# Mutations of a minibinder against an anti-sigma F factor antagonist

The target was the anti-sigma F factor antagonist from Halobacteroidaceae.

Target sequence: MELEIERVGVNLIVRIDGSLDLHTVDTLRKRIDEKLTGEVGIQNMILNLKNVDFIDSSGLGFIIGRYKQINNHGGKLKIINVNNSIKQVFELSGILKIVDVFTDEQEALQAV

Starting binder sequence: MTEEQKKEVAIIDKKMAIVFEKFLDFVRKKIKKYEKENPGNEGLGEALEKTWDEAYALFDEEFEELYKRKMAVMQ

Computed backbone of the complex, before any changes:
Amino acid sequence: MELEIERVGVNLIVRIDGSLDLHTVDTLRKRIDEKLTGEVGIQNMILNLKNVDFIDSSGLGFIIGRYKQINNHGGKLKIINVNNSIKQVFELSGILKIVDVFTDEQEALQAV
Amino acid sequence: MTEEQKKEVAIIDKKMAIVFEKFLDFVRKKIKKYEKENPGNEGLGEALEKTWDEAYALFDEEFEELYKRKMAVMQ
Repeated sequence: MELEIERVGVNLIVRIDGSLDLHTVDTLRKRIDEKLTGEVGIQNMILNLKNVDFIDSSGLGFIIGRYKQINNHGGKLKIINVNNSIKQVFELSGILKIVDVFTDEQEALQAV
Repeated sequence: MTEEQKKEVAIIDKKMAIVFEKFLDFVRKKIKKYEKENPGNEGLGEALEKTWDEAYALFDEEFEELYKRKMAVMQ
């Protein structure tokens, strides 16, 4: 599991390579929380799931937790590069009803 | 792991998947009801957050118990 975090303006881009599961989510959450605590003025989060092929209950909890975290700041969670199996989980959980999904990082960064 | 341990892990993984499916089904049904009762979907974000919290309260203990069993078998 690899994690890359990059700030672009008020957006925090989180690029995940690997599984979103019980083994990985604690590390991901801690690394994101450290970045958020250290950065002033972050409003939105963009989750890039291009290299994420698997999600379990803990992985979904990670996504929902990120939604709640950013929504409490008055910002938006945006998700890009969701494959079909992950999209199905997101559909059933209802998250696609309130989270914006985009094709790539440039599109997500340009959206309001 | 032995073949017996691999078989036990597979059984536990299947049970964990069933719990996750129940979680998703619970959320789906509650939100469908909310949308039917609220035809503009006003407050849908808050309803989803509440529904996710309820679903986790119902299913998290069973999921964590199955995970602990899986880890014990794999040791």

All structures and binding outcomes described here were computed by a model, and none was measured.

## The helices facing target G61, Y67 and K97

The first step was G45Y+E49H. Binder G45 had only grazed target Y67 and I98, while E49 lay against target Y67 and K68. The predicted verdict was reduced binding relative to the start, which was retained. No reliable pose emerged, so the contacts offered no explanation.

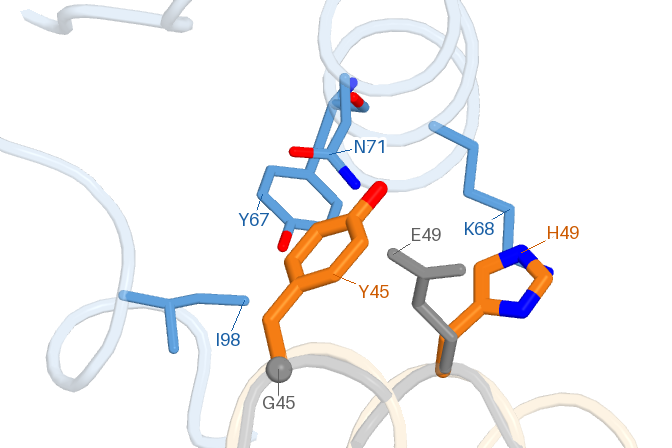
G45Y+E49H overlaid on the earlier pose near target Y67, K68, N71 and I98, with old side chains gray, new ones orange and target residues blue. In every panel, a dashed line is a polar contact in that particular model; some don't hold up in repeat predictions, and the text doesn't count them.

I31D+Y56W replaced an isoleucine touching target K97 and a tyrosine hydrogen-bonded to the backbone of target G61. After these mutations, predicted affinity was far lower, and the binder could not be placed with confidence. Lost nonpolar contact or crowding by the larger indole may have been responsible.

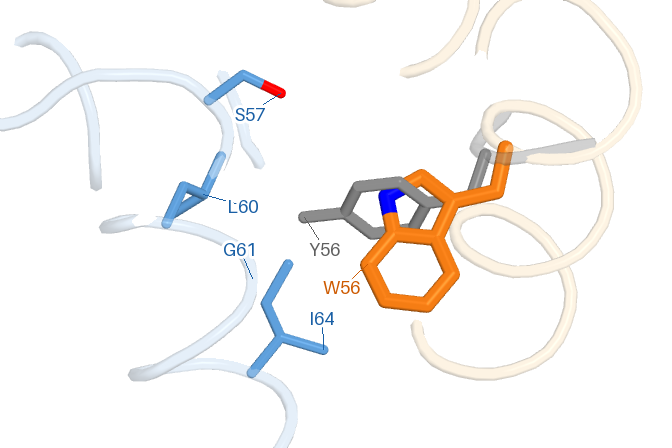
Y56W overlaid on the earlier pose near target S57, L60, G61 and I64.

G45E changed only the glycine bordering target Y67 and I98. Modelled binding went up sharply, and this became the best design so far. The glutamate rested against target Y67 and hydrogen-bonded to it and to N71, while binder R28 gained contact with target L92. Polar groups beyond the reach of glycine had found a partner, which probably outweighed some packing lost elsewhere.

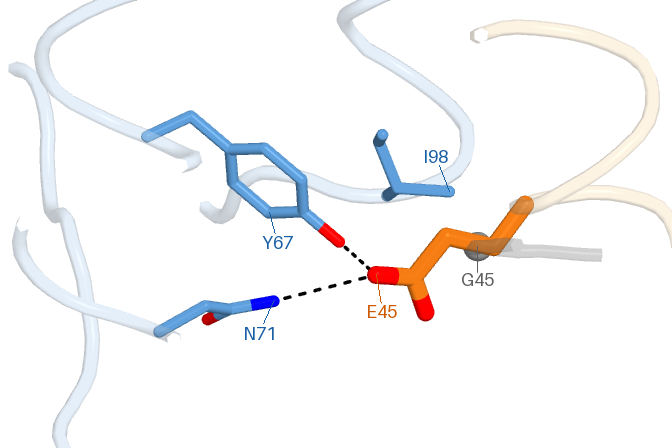
G45E with target Y67, N71 and I98.

## The central patch around target S57, I64 and S93

R28H+W52M altered the arginine beside target L92 and a tryptophan that nestled among target I64, I95 and I98 and hydrogen-bonded to the S93 backbone. Per the model, the pair probably impaired recognition severely. No dependable pose was found, and although removing the indole was a plausible cause, neither mutation was isolated.

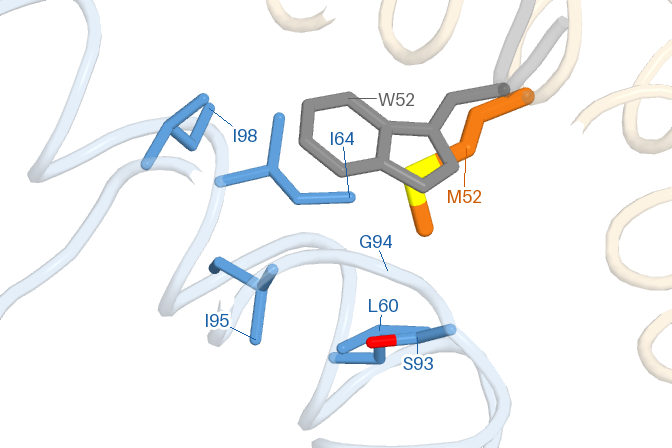
W52M overlaid on the earlier pose near target I64, S93, I95 and I98.

F20H exchanged a ring that lay against target D56, S57 and V89. The prediction flagged affinity as down. Histidine hydrogen-bonded to the backbone of target S57 but lost V89, suggesting that a polar bond did not repay the loss of hydrophobic contact.

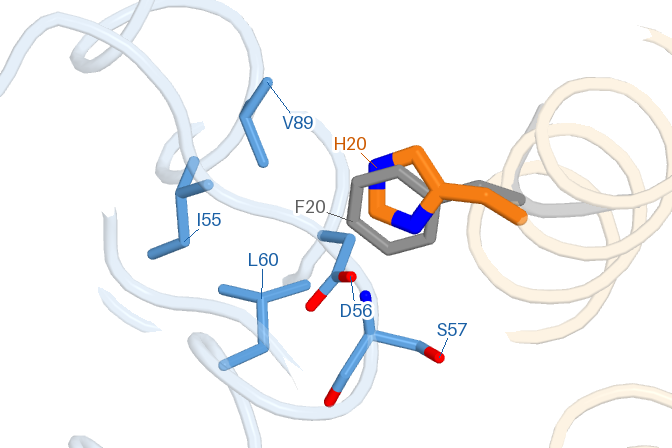
F20H with target D56, S57, L60 and V89.

W52Y changed the tryptophan among the target's isoleucines, this time alone. The computed verdict was greatly reduced binding. Tyrosine kept the bond to target S93 and touched L60 and I64, but no longer reached I95 or I98. The breadth of the indole therefore seemed to supply something that the hydrogen bond alone could not.

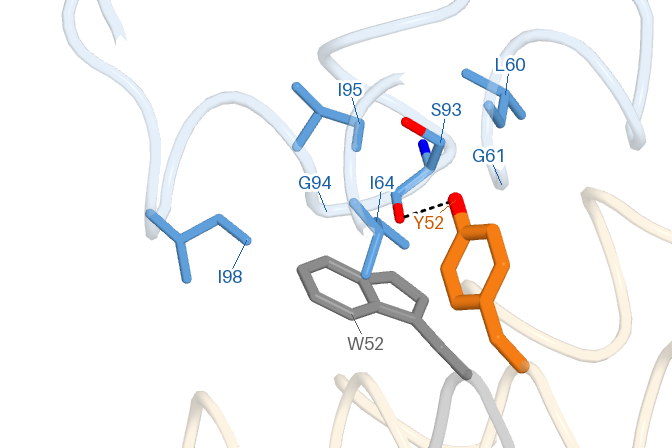
W52Y with target L60, I64, S93, I95 and I98.

## The flanks at target L92, K97 and H23

L44T replaced a leucine resting against target K97. After this mutation, predicted affinity was lower. Threonine scarcely reached the lysine, probably because it was too short to cover the aliphatic part of that side chain.

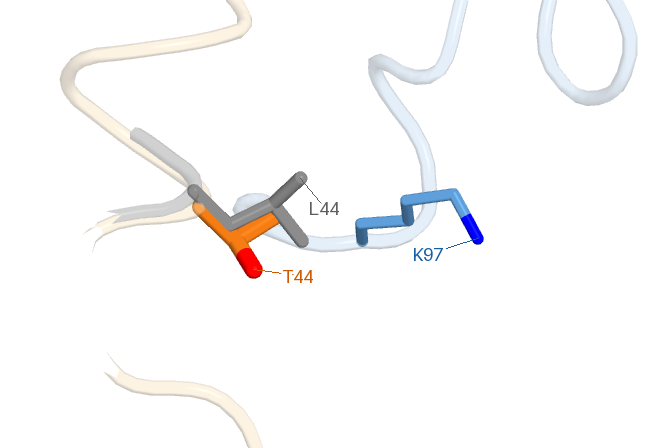
L44T with target K97.

F20Q+L24F+V27H altered a stretch of the binder's first helix, where F20 had touched target D56, S57 and V89, L24 had touched V89, L92 and S93, and V27 had touched S93. Modelled binding went down steeply, and the binding geometry was uncertain. Changes in both polarity and size may have spoiled a closely fitted nonpolar face.

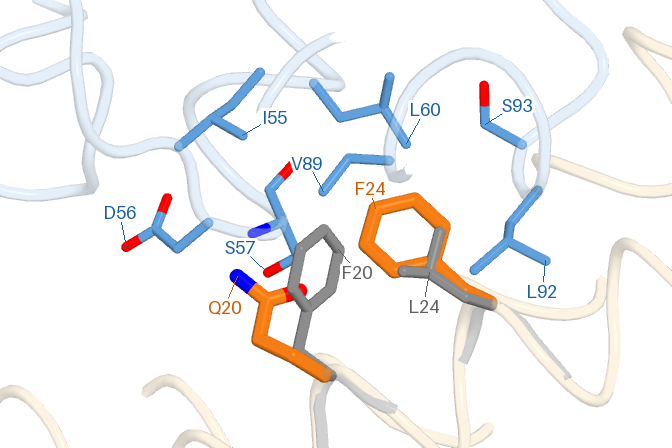
F20Q+L24F overlaid on the earlier pose near target D56, S57, V89, L92 and S93.

R28M changed only the arginine beside target L92. Per the model, it probably weakened recognition greatly, and no trustworthy pose resulted. Methionine would ordinarily suit a neighboring leucine, so the contacts did not explain this result.

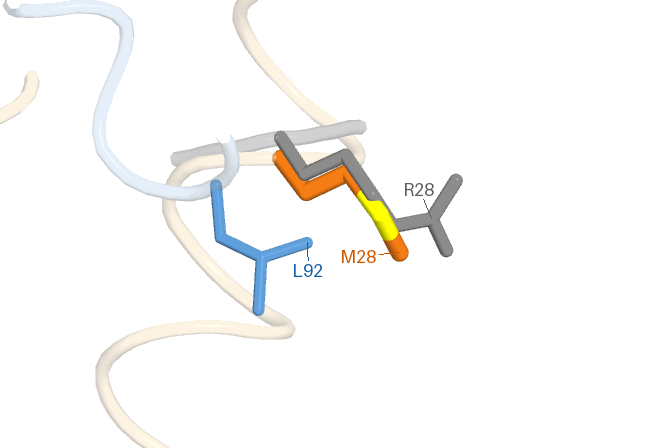
R28M with target L92.

R28L+Y67N replaced the same arginine together with binder Y67, which lay against target L22 and H23. Predicted affinity was flagged as far lower, with no well-defined placement. This echoed the result for methionine at position 28, although loss of the tyrosine ring could also have contributed.

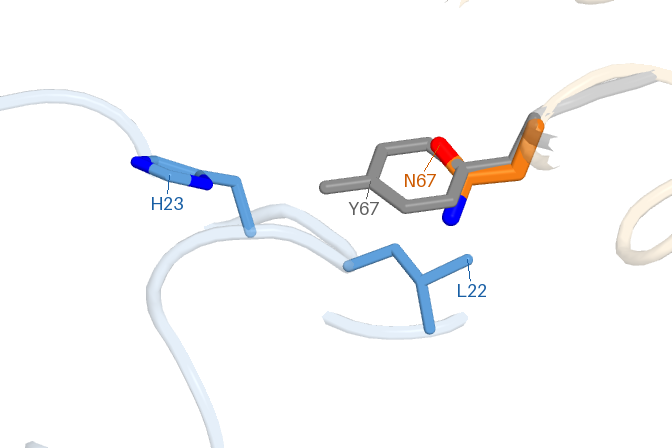
Binder Y67N overlaid on the earlier pose near target L22 and H23.

Y67H altered only the binder tyrosine at target L22 and H23. The predicted verdict was essentially unchanged binding, and the mutation was not carried forward. Histidine kept target L22 but lost H23, while binder D53 gained a salt bridge with target K68. A smaller ring appeared tolerable, perhaps helped by that distant bridge.

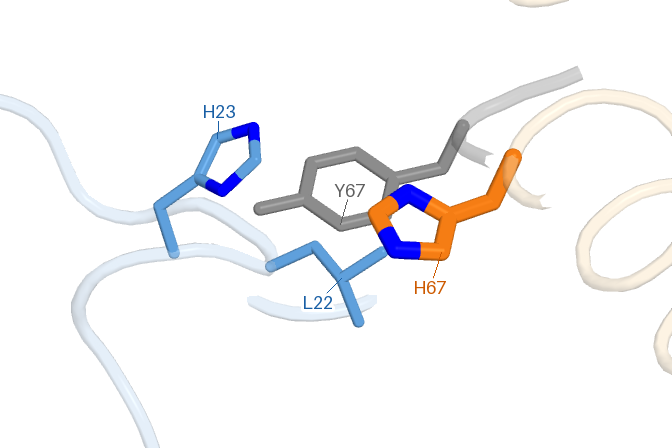
Binder Y67H with target L22 and H23.

E35W+L44F replaced two residues touching target K97, the glutamate also through a salt bridge. After these mutations, computed affinity was much lower, leaving the G45E variant as the best design so far. The pose was unresolved, but tryptophan could not have preserved the charge pair, and the bulky rings may have crowded the lysine.

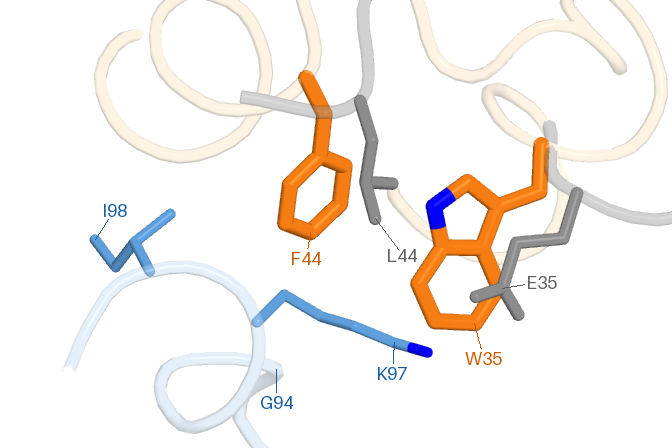
E35W+L44F with target G94, K97 and I98.

## The surface from target K68 to the L22 and D56 loops

R28N+E49F changed the arginine beside target L92 and a glutamate that now touched only target K68. Per the model, the pair probably enhanced recognition, and both mutations joined G45E in the best design so far. Binder N28 stayed against target L92 and formed a backbone-to-backbone hydrogen bond with it, while F49 spread across target I64, Y67 and K68. Either change could have outweighed the loss of the bond between binder E45 and target N71.

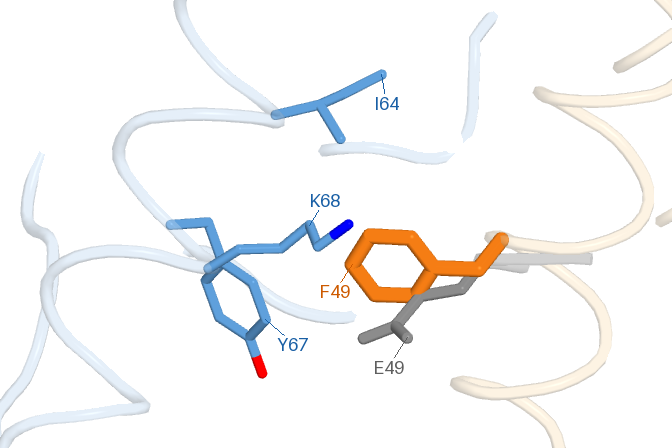
E49F with target I64, Y67 and K68.

F23Y+Y67R replaced a phenylalanine now beside target S57 and the tyrosine that touched target L22 and hydrogen-bonded to H23. Predicted binding went down. Binder Y23 met target L60 instead, R67 kept only L22, and binder Y56 lost its contacts with target S57. The losses around H23 and S57 possibly cost more than packing gained elsewhere returned.

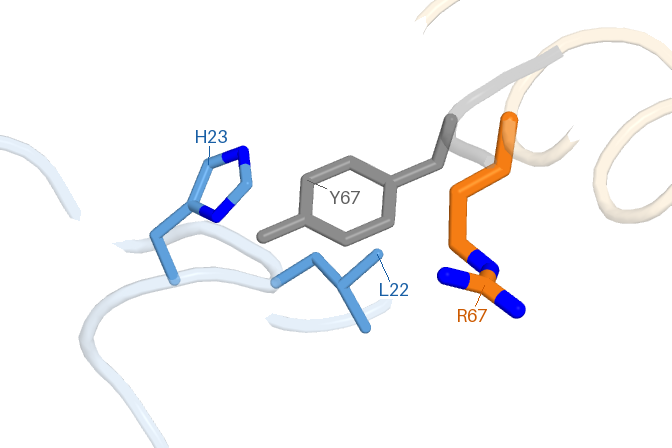
Binder Y67R with target L22 and H23.

W52D replaced the tryptophan that still joined target I64, I95, I98 and the S93 backbone. The model flagged a large fall in affinity. Aspartate retained only I64, the binder shifted, and its Y56 lost the bond to target G61. A short, charged side chain presumably could neither fill this hydrophobic site nor be buried in it cheaply.

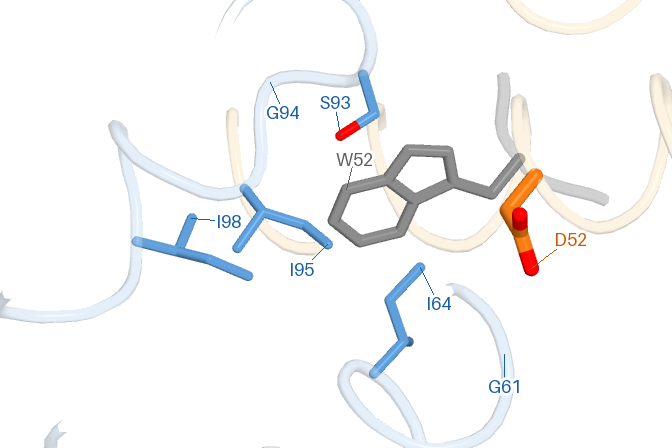
W52D with target G61, I64, S93, I95 and I98.

T51I+F63Y+E64K changed binder F63, which lay against target L22 and D56, and two residues without persistent target contacts. The predicted verdict was improved binding, and all three mutations were kept. Binder Y63 hydrogen-bonded to target D56, K64 reached target L22, and I51 remained off the interface. Pairing a hydroxyl with the aspartate while keeping L22 covered was a plausible reason, though no mutation was tested alone.

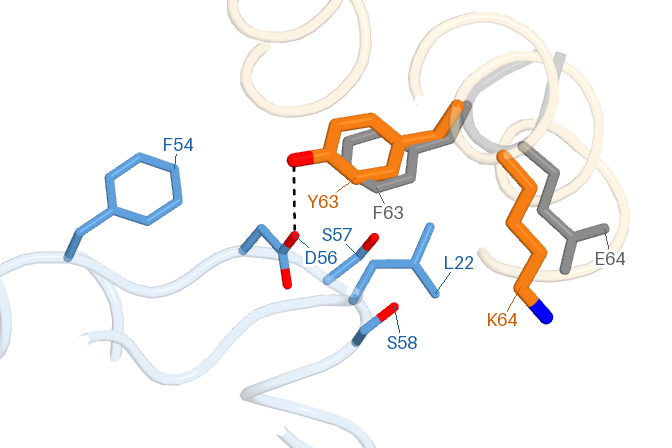
F63Y+E64K with target L22, F54, D56, S57 and S58.

M1P+Y56F altered the binder's first residue, which had no lasting target contact, and the tyrosine hydrogen-bonded to the backbones of target S57 and G61. After this step, predicted affinity was about the same, and the pair was not adopted. Binder P1 stayed clear of the target, while F56 lay against target S57, G61 and I64, so added packing may have offset the missing hydrogen bonds.

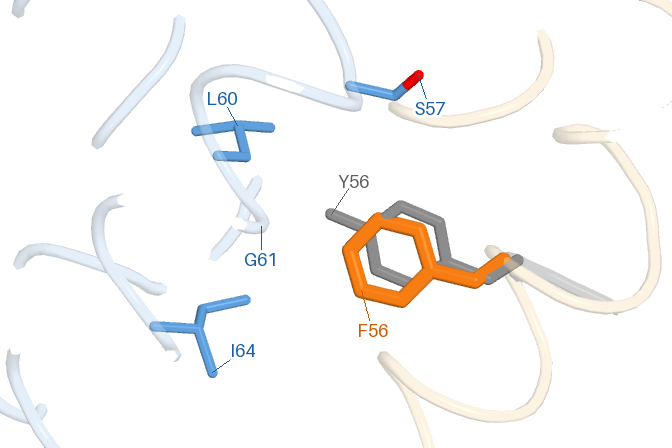
Y56F with target S57, L60, G61 and I64.

## The whole interface

The best design overall carried R28N+G45E+E49F+T51I+F63Y+E64K. It ranked far above the start in predicted binding, and its interface was modelled with confidence.

Final binder sequence: MTEEQKKEVAIIDKKMAIVFEKFLDFVNKKIKKYEKENPGNEGLEEALFKIWDEAYALFDEEYKELYKRKMAVMQ

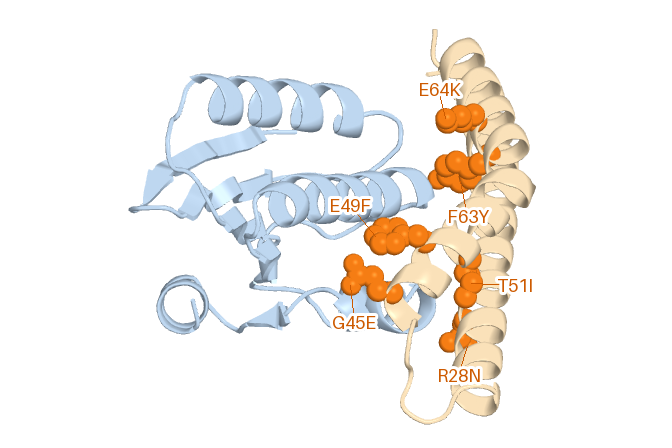
The final complex, with the target pale blue, the binder pale orange and side chains that differ from the start shown as orange spheres.

The predictions favored a hydrophobic center built on binder W52, whose indole covered target I64, I95 and I98 while bonding to the S93 backbone. They also preferred phenylalanine to histidine at binder position 20, leucine to threonine at 44, and glutamate at 45, where it could hydrogen-bond to target Y67. With support only from combined mutations, they favored nonpolar residues at binder positions 24 and 27, asparagine at 28, an acid at 35 facing target K97, phenylalanine at 49, and tyrosine and lysine at 63 and 64 beside the target's loops.

Binder position 56 appeared to accept tyrosine or phenylalanine, and position 67 tyrosine or histidine. The changes to avoid, according to the predictions, were chiefly smaller side chains at 52, methionine and possibly other nonpolar residues at 28, polar replacements at 20 and 44, and paired bulky rings around target K97.